The site on this target set a binder two jobs at once: cover exposed greasy and aromatic surface, and answer the charged side chains scattered through it. A purely oily face would leave those charges unpaired, while a purely polar one would waste the tryptophan, methionine and proline on offer. The target was the putative ATP-dependent zinc protease domain-containing protein from Bacteriovoracaceae, possibly one domain of it, and the binder was an 80-residue minibinder. Structures and verdicts on binding alike were computed; nothing here was measured.

Target sequence: MNQSYILAKEIREHRIDVKETKQDCEFVGWREEVSLPDFKLKNLKAKIDTGAKTSALHADNIEIVSVKGKKFVKFTFTSESGEHHTIKSPFIVERSIRSSNGDKTIRPVVKTEIKMGKHCFDIEVTLINRGMMGFKMLIGREALIGRFLINPAKHNLLKPKKES

Starting binder: GYDKLIKKAVKKLKKLAKKGKLTYEKALQAFNQLQTAVYNQALKENGGEADTEEFYKYNENLWLWFLRKYLKLKKEAAQQ

In silico complex, binder last:
Amino acid sequence: MNQSYILAKEIREHRIDVKETKQDCEFVGWREEVSLPDFKLKNLKAKIDTGAKTSALHADNIEIVSVKGKKFVKFTFTSESGEHHTIKSPFIVERSIRSSNGDKTIRPVVKTEIKMGKHCFDIEVTLINRGMMGFKMLIGREALIGRFLINPAKHNLLKPKKES
Amino acid sequence: GYDKLIKKAVKKLKKLAKKGKLTYEKALQAFNQLQTAVYNQALKENGGEADTEEFYKYNENLWLWFLRKYLKLKKEAAQQ
Repeated sequence: MNQSYILAKEIREHRIDVKETKQDCEFVGWREEVSLPDFKLKNLKAKIDTGAKTSALHADNIEIVSVKGKKFVKFTFTSESGEHHTIKSPFIVERSIRSSNGDKTIRPVVKTEIKMGKHCFDIEVTLINRGMMGFKMLIGREALIGRFLINPAKHNLLKPKKES
Repeated sequence: GYDKLIKKAVKKLKKLAKKGKLTYEKALQAFNQLQTAVYNQALKENGGEADTEEFYKYNENLWLWFLRKYLKLKKEAAQQ
């Protein structure tokens, strides 16, 4: 019945040696709600995407600009309710990302803080201007390893629970 | 239904098993792709709404079935 949960727990126990930290691992389902405080984005629906190394955020009107000799990325995020957010973030790099069909694309990468359950940490996020099929954000393996165990049968496991 | 999507995902597992490269991580990645495709098809079929108790129950059963398929293929590959 709960074989996926049991298997995920066994993987966590065997990987403790690789990531000896004081952080507790949390369980995540196949999708969660997260926040990006630097971008003032709250309750963002995100897919847990074990097929990707780097996290991704849907963005439109992507532009690299210079302000007083420093590079920034300007972009628009449109929420699921249709609300527009104009964001300017320090430029990190453009990366060549190979798609599943072998095509390379060049994508800007930004660094931002993410809140996922009790964890608050910095991630690199690739900005994607193509559809992400029902999700505005994807959480890749770099964000998950060492912090989360995945139960693909469940969702929204990071939401606060009332005490018993 | 989702039969074509499911067959495609199982075909990926079988190819990995024949190459001796089937791992839990690879199975999880394959299921992630299947789940995304199923969710998006459900979204289209239901007028933009797929976050329902019906879908959540279907997804849970789909994962358990897929996990059993993975374990069977893993066991068969080890017997070669």

In the starting model, binder helices 2 and 3 made the interface. On helix 2, Y24 lay against target L7 and I11, L28 and F31 covered P152, and N32 and T36 hydrogen-bonded to K47. On helix 3, F55 and Y56 covered W30, Y56 also hydrogen-bonded to R31, and E60 paired with K154. W63 rested on P152 and A153. In the loop between the helices, D51 formed salt bridges with R31 and K45.

The first step made edits L28M and T36V, both on binder helix 2. The pair behaved as a badly compromised binder in the prediction. L28 had covered target T50 and P152, while T36 had hydrogen-bonded to K47. The model gave no trustworthy placement for either replacement, so their new contacts are unknown. Valine cannot hydrogen-bond through its side chain, which may have left K47 less well served.

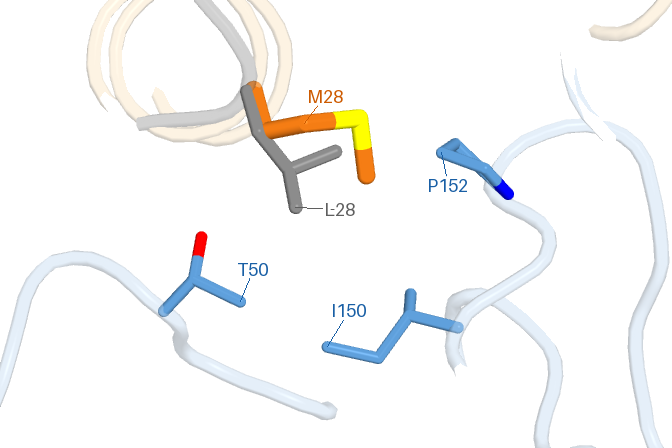
L28M, with the old side chain gray, the new one orange and target residues T50, I150 and P152 blue, the variant laid onto the earlier pose. Dashes in these pictures mark polar contacts in a single prediction; some don't hold up in repeat predictions, and the text doesn't count them.

The next step, still from the starting design, combined L28S, N59F, E60W and L67R. Entry L28S/N59F/E60W/L67R, predicted effect: strongly unfavorable for binding. L28 had covered T50 and P152, the N59 side chain had hydrogen-bonded to the backbone of P152, and E60 had paired with K154; L67 had no steady contact. The new interface could not be placed reliably. Replacing E60 with tryptophan removed the negative charge facing K154, a plausible part of the loss, though four edits came together.

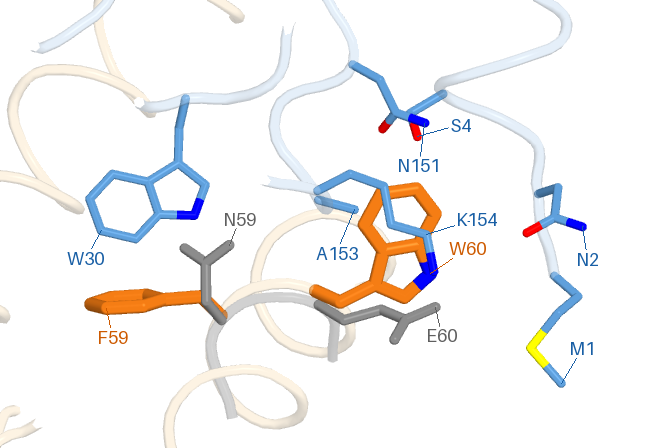
N59F and E60W near target residues W30, N151, A153 and K154, the variant laid onto the earlier pose.

Y24F, F31L, F55Y and E60L were then tried together on the same lead. Seemingly, this variant's predicted affinity for the target, compared with that of the current lead, was far lower. Y24 had covered L7 and I11, F31 had covered P152, F55 had lain on W30, and E60 had again held K154. No dependable pose emerged to show what replaced these contacts. Leucine at 60 could not supply the charge that K154 had been paired with, but the other three edits may have mattered as much.

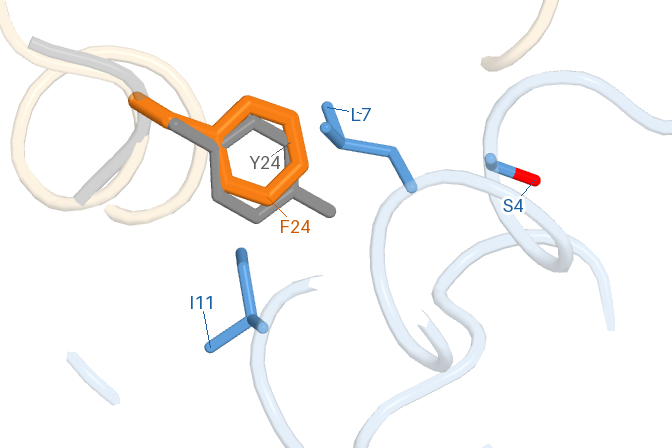
Y24F beside target residues S4, L7 and I11, the variant laid onto the earlier pose.

Another step joined four helix 3 edits: E60I, L64A, R68Q and L71Y. According to the prediction, they made the binder much worse at holding the target. This time the pose was readable. I60 still lay on A153 but lost the salt bridge with K154. L64 and R68 gave up only marginal contact with Q3, and Y71 gained a hydrogen bond to E10. The lost charge pairing at 60 was the likeliest weakness, and the new bond at 71 evidently did not make up for the combined losses.

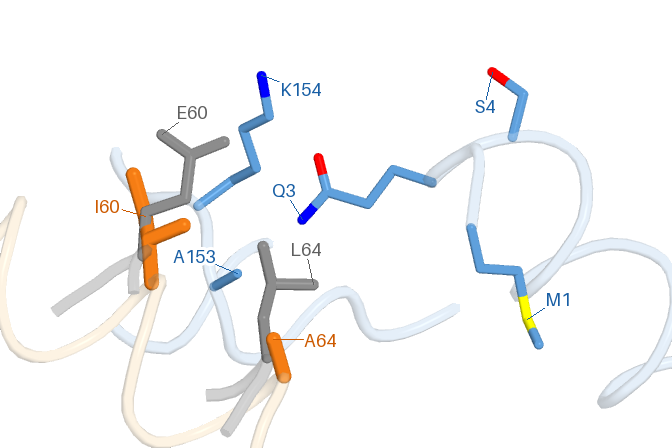
E60I and L64A near target residues M1, Q3, S4, A153 and K154.

T36D, Y56N, N59M and L67V came next, again on the starting design. The combination behaved as a severely compromised binder in the model. D36 formed a salt bridge with K47, and N56 kept a hydrogen bond to R31 and added one to H155, but residue 56 no longer packed on W30. M59 lost the bond to the P152 backbone and only grazed W30. Elsewhere, N32 lost its hydrogen bonds to K47 and D49, and N40 came away from M133. The damage was spread too widely to assign to one edit; V67 touched nothing steadily.

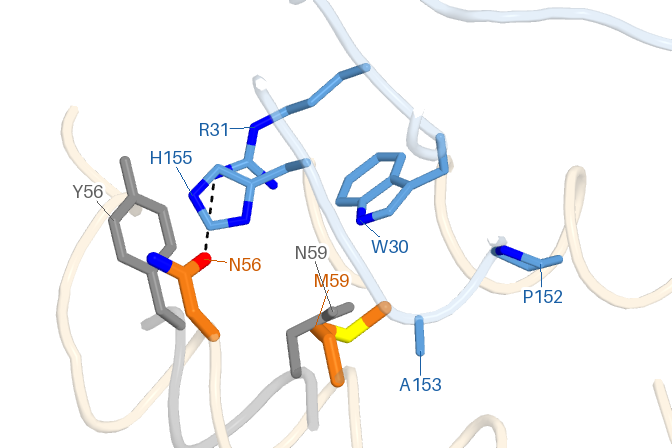
Y56N and N59M around target residues W30, R31, P152, A153 and H155.

T52I and Y56D, both at the start of helix 3, were paired in the following step. Entry T52I/Y56D, predicted effect: favorable for binding. T52 had made no steady contact, whereas I52 lay against W30 and R31. Y56 had covered W30 and H155 and hydrogen-bonded to R31; D56 formed a salt bridge with R31, hydrogen-bonded to W30 and stayed against H155. There were costs: Q35 lost its bond to the P152 backbone, T36 its bond to K47, and D51 its salt bridge with R31. An acid opposite R31 was probably a good match, but the two edits were not separated. Both were carried forward in the new current lead.

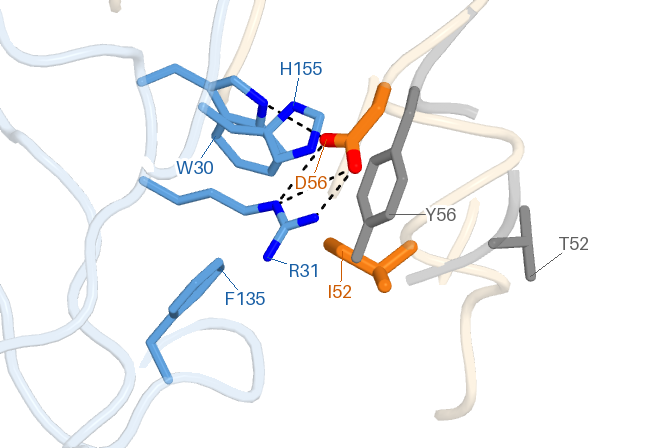
T52I and Y56D near target residues W30, R31, F135 and H155, the old binder laid onto the new pose.

On that lead, N40D and I52K were tried together. Seemingly, this variant's predicted affinity, compared with that of the current lead, was lower. D40 packed on M133, which N40 had only brushed. K52 exchanged contact with W30 for contacts with R31, K45 and F135, plus a hydrogen bond to the backbone of G134, and T36 regained its bond to K47. More contacts did not mean a better predicted result: a positive lysine beside R31 and K45 probably met repulsion.

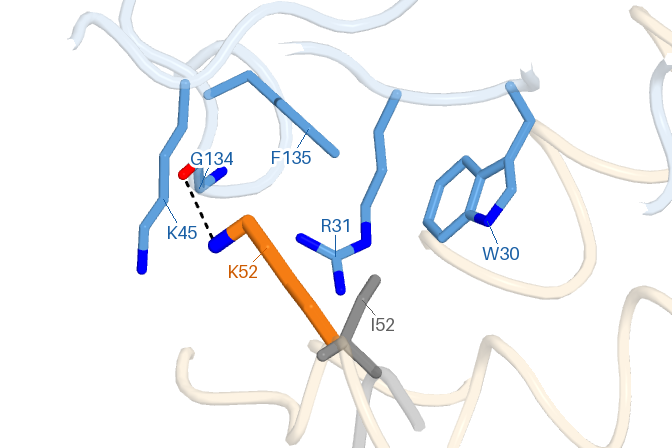
I52K among target residues W30, R31, K45, G134 and F135.

L28F and L67I followed. According to the prediction, they made the binder worse at holding the target. F28 reached T50 and I150 as well as P152, where L28 had covered P152 alone. Residue 67 grazed E10 before and after. The contacts do not explain the decline; the bulkier ring may have fitted less comfortably.

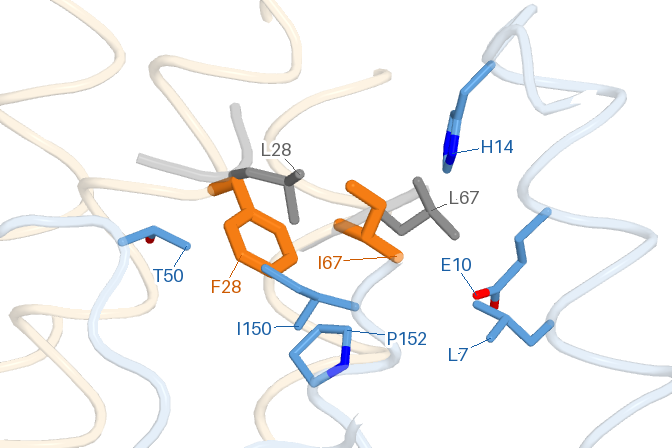
L28F and L67I with target residues L7, E10, H14, T50, I150 and P152.

Y24E, N40S, F55K and L67M were next combined on the unchanged lead. The variant behaved as a heavily compromised binder in the prediction. Y24 had lightly touched I11, I150 and P152, N40 had brushed M133, F55 had covered W30, and L67 had grazed E10. The model could not say confidently where the replacements went. Putting charge at 24 and 55, where aromatic rings had faced largely nonpolar surface, was a likely problem, though the edits cannot be ranked.

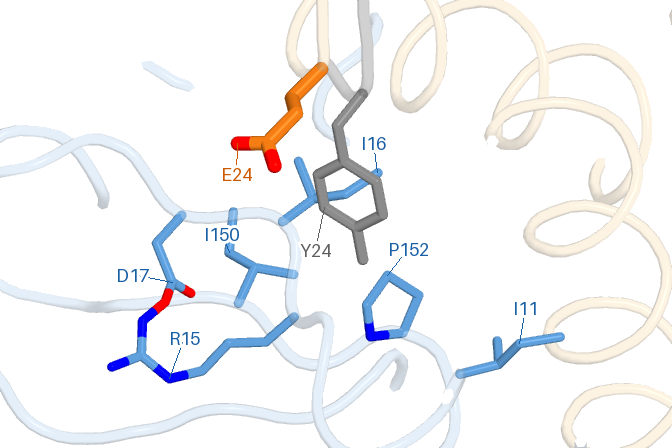
Y24E near target residues I11, R15, I16, D17, I150 and P152.

One step spread edits across all three helices: L5P, Q33K, T36D and L64K. Entry L5P/Q33K/T36D/L64K, predicted effect: favorable for binding. T36 had only packed on M133; D36 kept that contact and added a salt bridge with K47, although it also sat near the like-charged D49. Positions 5 and 33 had no steady contact before or after, and K64 lost a marginal touch on Q3. Pairing with K47 was the clearest visible gain, but the whole pose shifted and the edits came as a set. All four joined T52I and Y56D in the current lead.

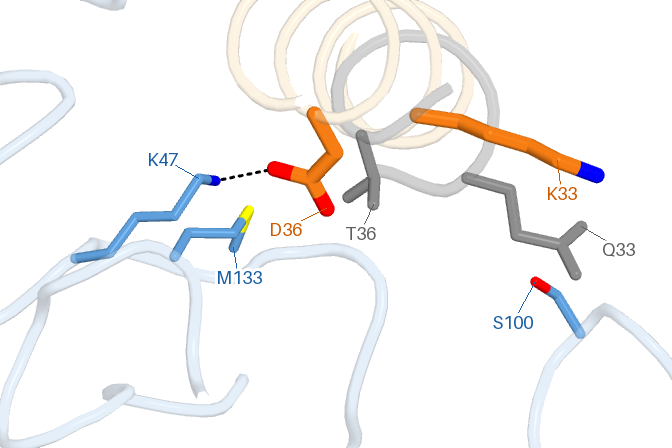
Q33K and T36D near target residues K47, S100 and M133.

From there, T23D, D36G, N40Q and Y70H were tried together. Seemingly, this variant's predicted affinity, compared with that of the current lead, was lower. G36 lost the salt bridge with K47 and most of the contact with M133, while Q40 stayed on M133. Position 23 touched nothing steadily, H70 lost a faint contact with E10, and Y39 came off W30 as the pose shifted. Glycine has no side chain with which to answer K47, a reasonable partial explanation.

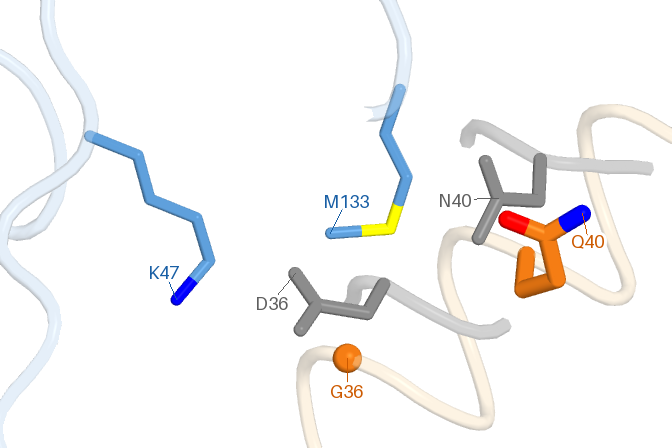
D36G and N40Q beside target residues K47 and M133.

Y24F, N32M, Q35R and L43V were the next group, all on helix 2. According to the prediction, they made the binder worse at holding the target. F24 moved from L7 to E10, I11 and H14. M32 packed on I150 but gave up hydrogen bonds to K47 and D49. R35 stayed on W30 and exchanged its bond to K47 for one to the I48 backbone; V43 remained on M133. Elsewhere Y39 and K44 gained contacts with M133, D36 lost its own, and L28's backbone lost its bond to T50. Greasy methionine was probably a poor stand-in for an asparagine that had bonded to two charged residues, but the shifted pose blurred the cause.

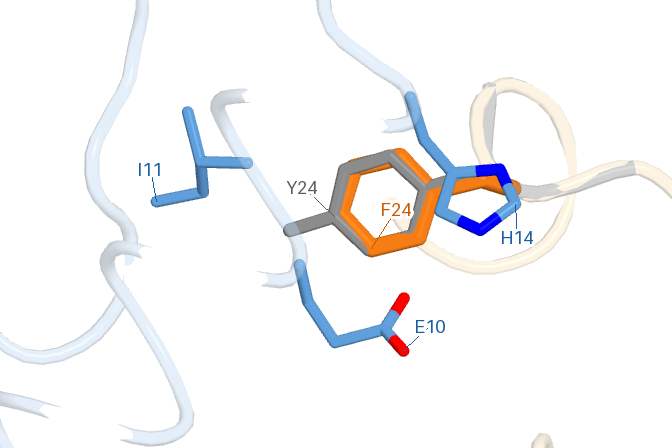
Y24F near target residues E10, I11 and H14, the old binder laid onto the new pose.

D36V, F55Y, E60N and L67N were then combined. The variant behaved as a severely compromised binder in the model. D36 had paired with K47 and E60 with K154, while F55 had covered W30; L67 had no steady contact. No reliable new pose was available. Valine and asparagine both lack the negative charge used in those two pairings, which fits the large drop without proving its cause.

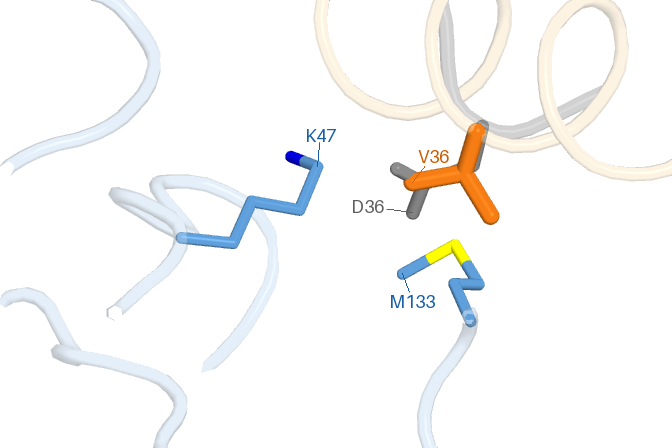
D36V near target residues K47 and M133, the variant laid onto the earlier pose.

Y24W, Q35D, Y39H and L71I made up another step. Entry Y24W/Q35D/Y39H/L71I, predicted effect: strongly unfavorable for binding. Y24 had covered L7, Q35 had packed on W30 and hydrogen-bonded to K47, and Y39 had spanned W30, M133 and F135; L71 had no steady contact. The replacements could not be located with confidence, so the contacts give no firm reason. The smaller histidine may have covered less of the surface that Y39 had shared.

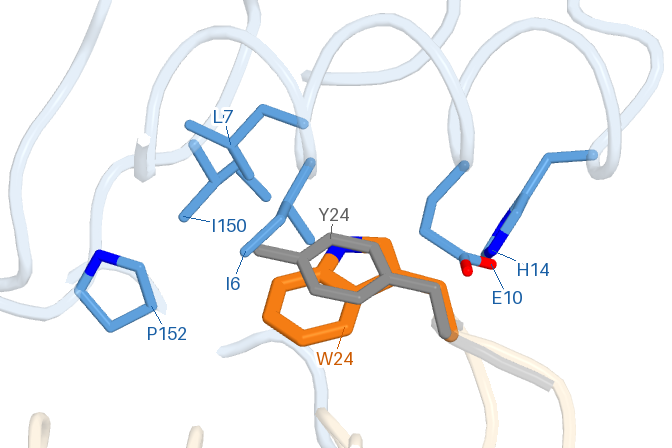
Y24W near target residues I6, L7, E10, H14, I150 and P152, the variant laid onto the earlier pose.

L28Y and D36Y were also tried as a pair. Seemingly, this variant's predicted affinity, compared with that of the current lead, was far lower. Y28 packed on T50, I150 and P152, but the backbone bond from residue 28 to T50 was gone. Y36 kept M133 and lost the salt bridge with K47, while N32 came off D49 and N40 off M133 in a shifted pose. Tyrosine's lack of negative charge at 36 probably hurt, though L28Y may have contributed.

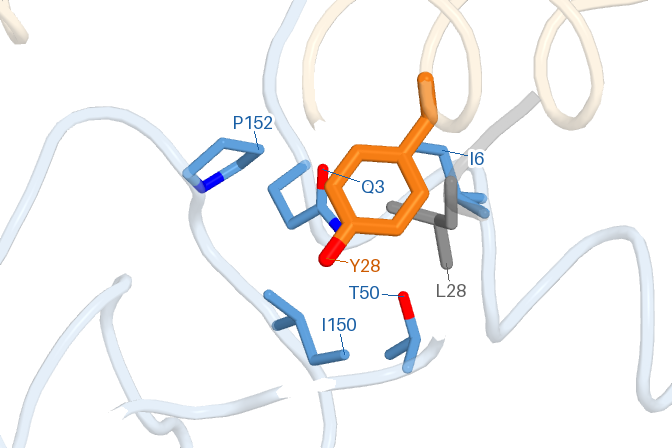
L28Y near target residues Q3, I6, T50, I150 and P152.

The best design by prediction was therefore the lead carrying T52I, Y56D, L5P, Q33K, T36D and L64K, ranked far above the start.

Final binder: GYDKPIKKAVKKLKKLAKKGKLTYEKALQAFNKLQDAVYNQALKENGGEADIEEFDKYNENLWKWFLRKYLKLKKEAAQQ

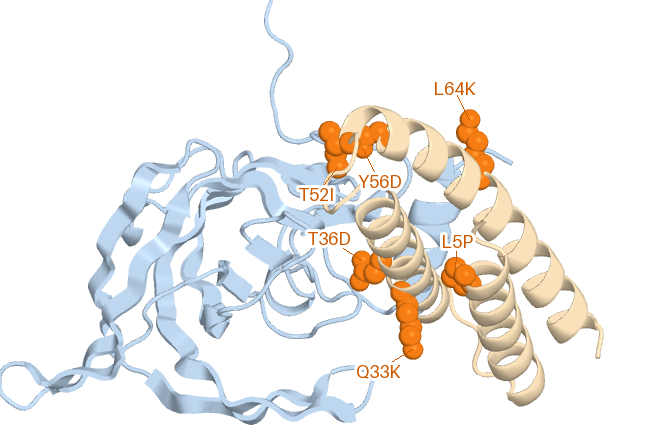
The whole final complex, target pale blue and binder pale orange, with side chains that differ from the start shown as orange spheres.

For this target, the predictions favored a greasy face with acids placed opposite its basic residues. Position 56 favored aspartate, facing R31 and H155, and 36 favored aspartate facing K47, although T36D also appeared in one much weaker combination. Position 60 was best left as glutamate, facing K154: tryptophan, leucine, isoleucine and asparagine all appeared in much weaker sets. Position 52 favored isoleucine against W30 over lysine near R31 and K45.

Leucine at 28 outlasted methionine, serine, phenylalanine and tyrosine, even when the larger rings made more contacts. Y24, F55 and Y39 were worth keeping as they stood, over L7, W30 and the M133–F135 surface, and F31 over P152, though their replacements were tested only in groups. With the same doubt, N32 and Q35 favored polar side chains that could hydrogen-bond to K47, and N59 one that could reach the P152 backbone. The main things to avoid were losing an acid that faced a base, placing a base beside R31 and K45, and taking extra contacts alone as a sign of a better predicted binder.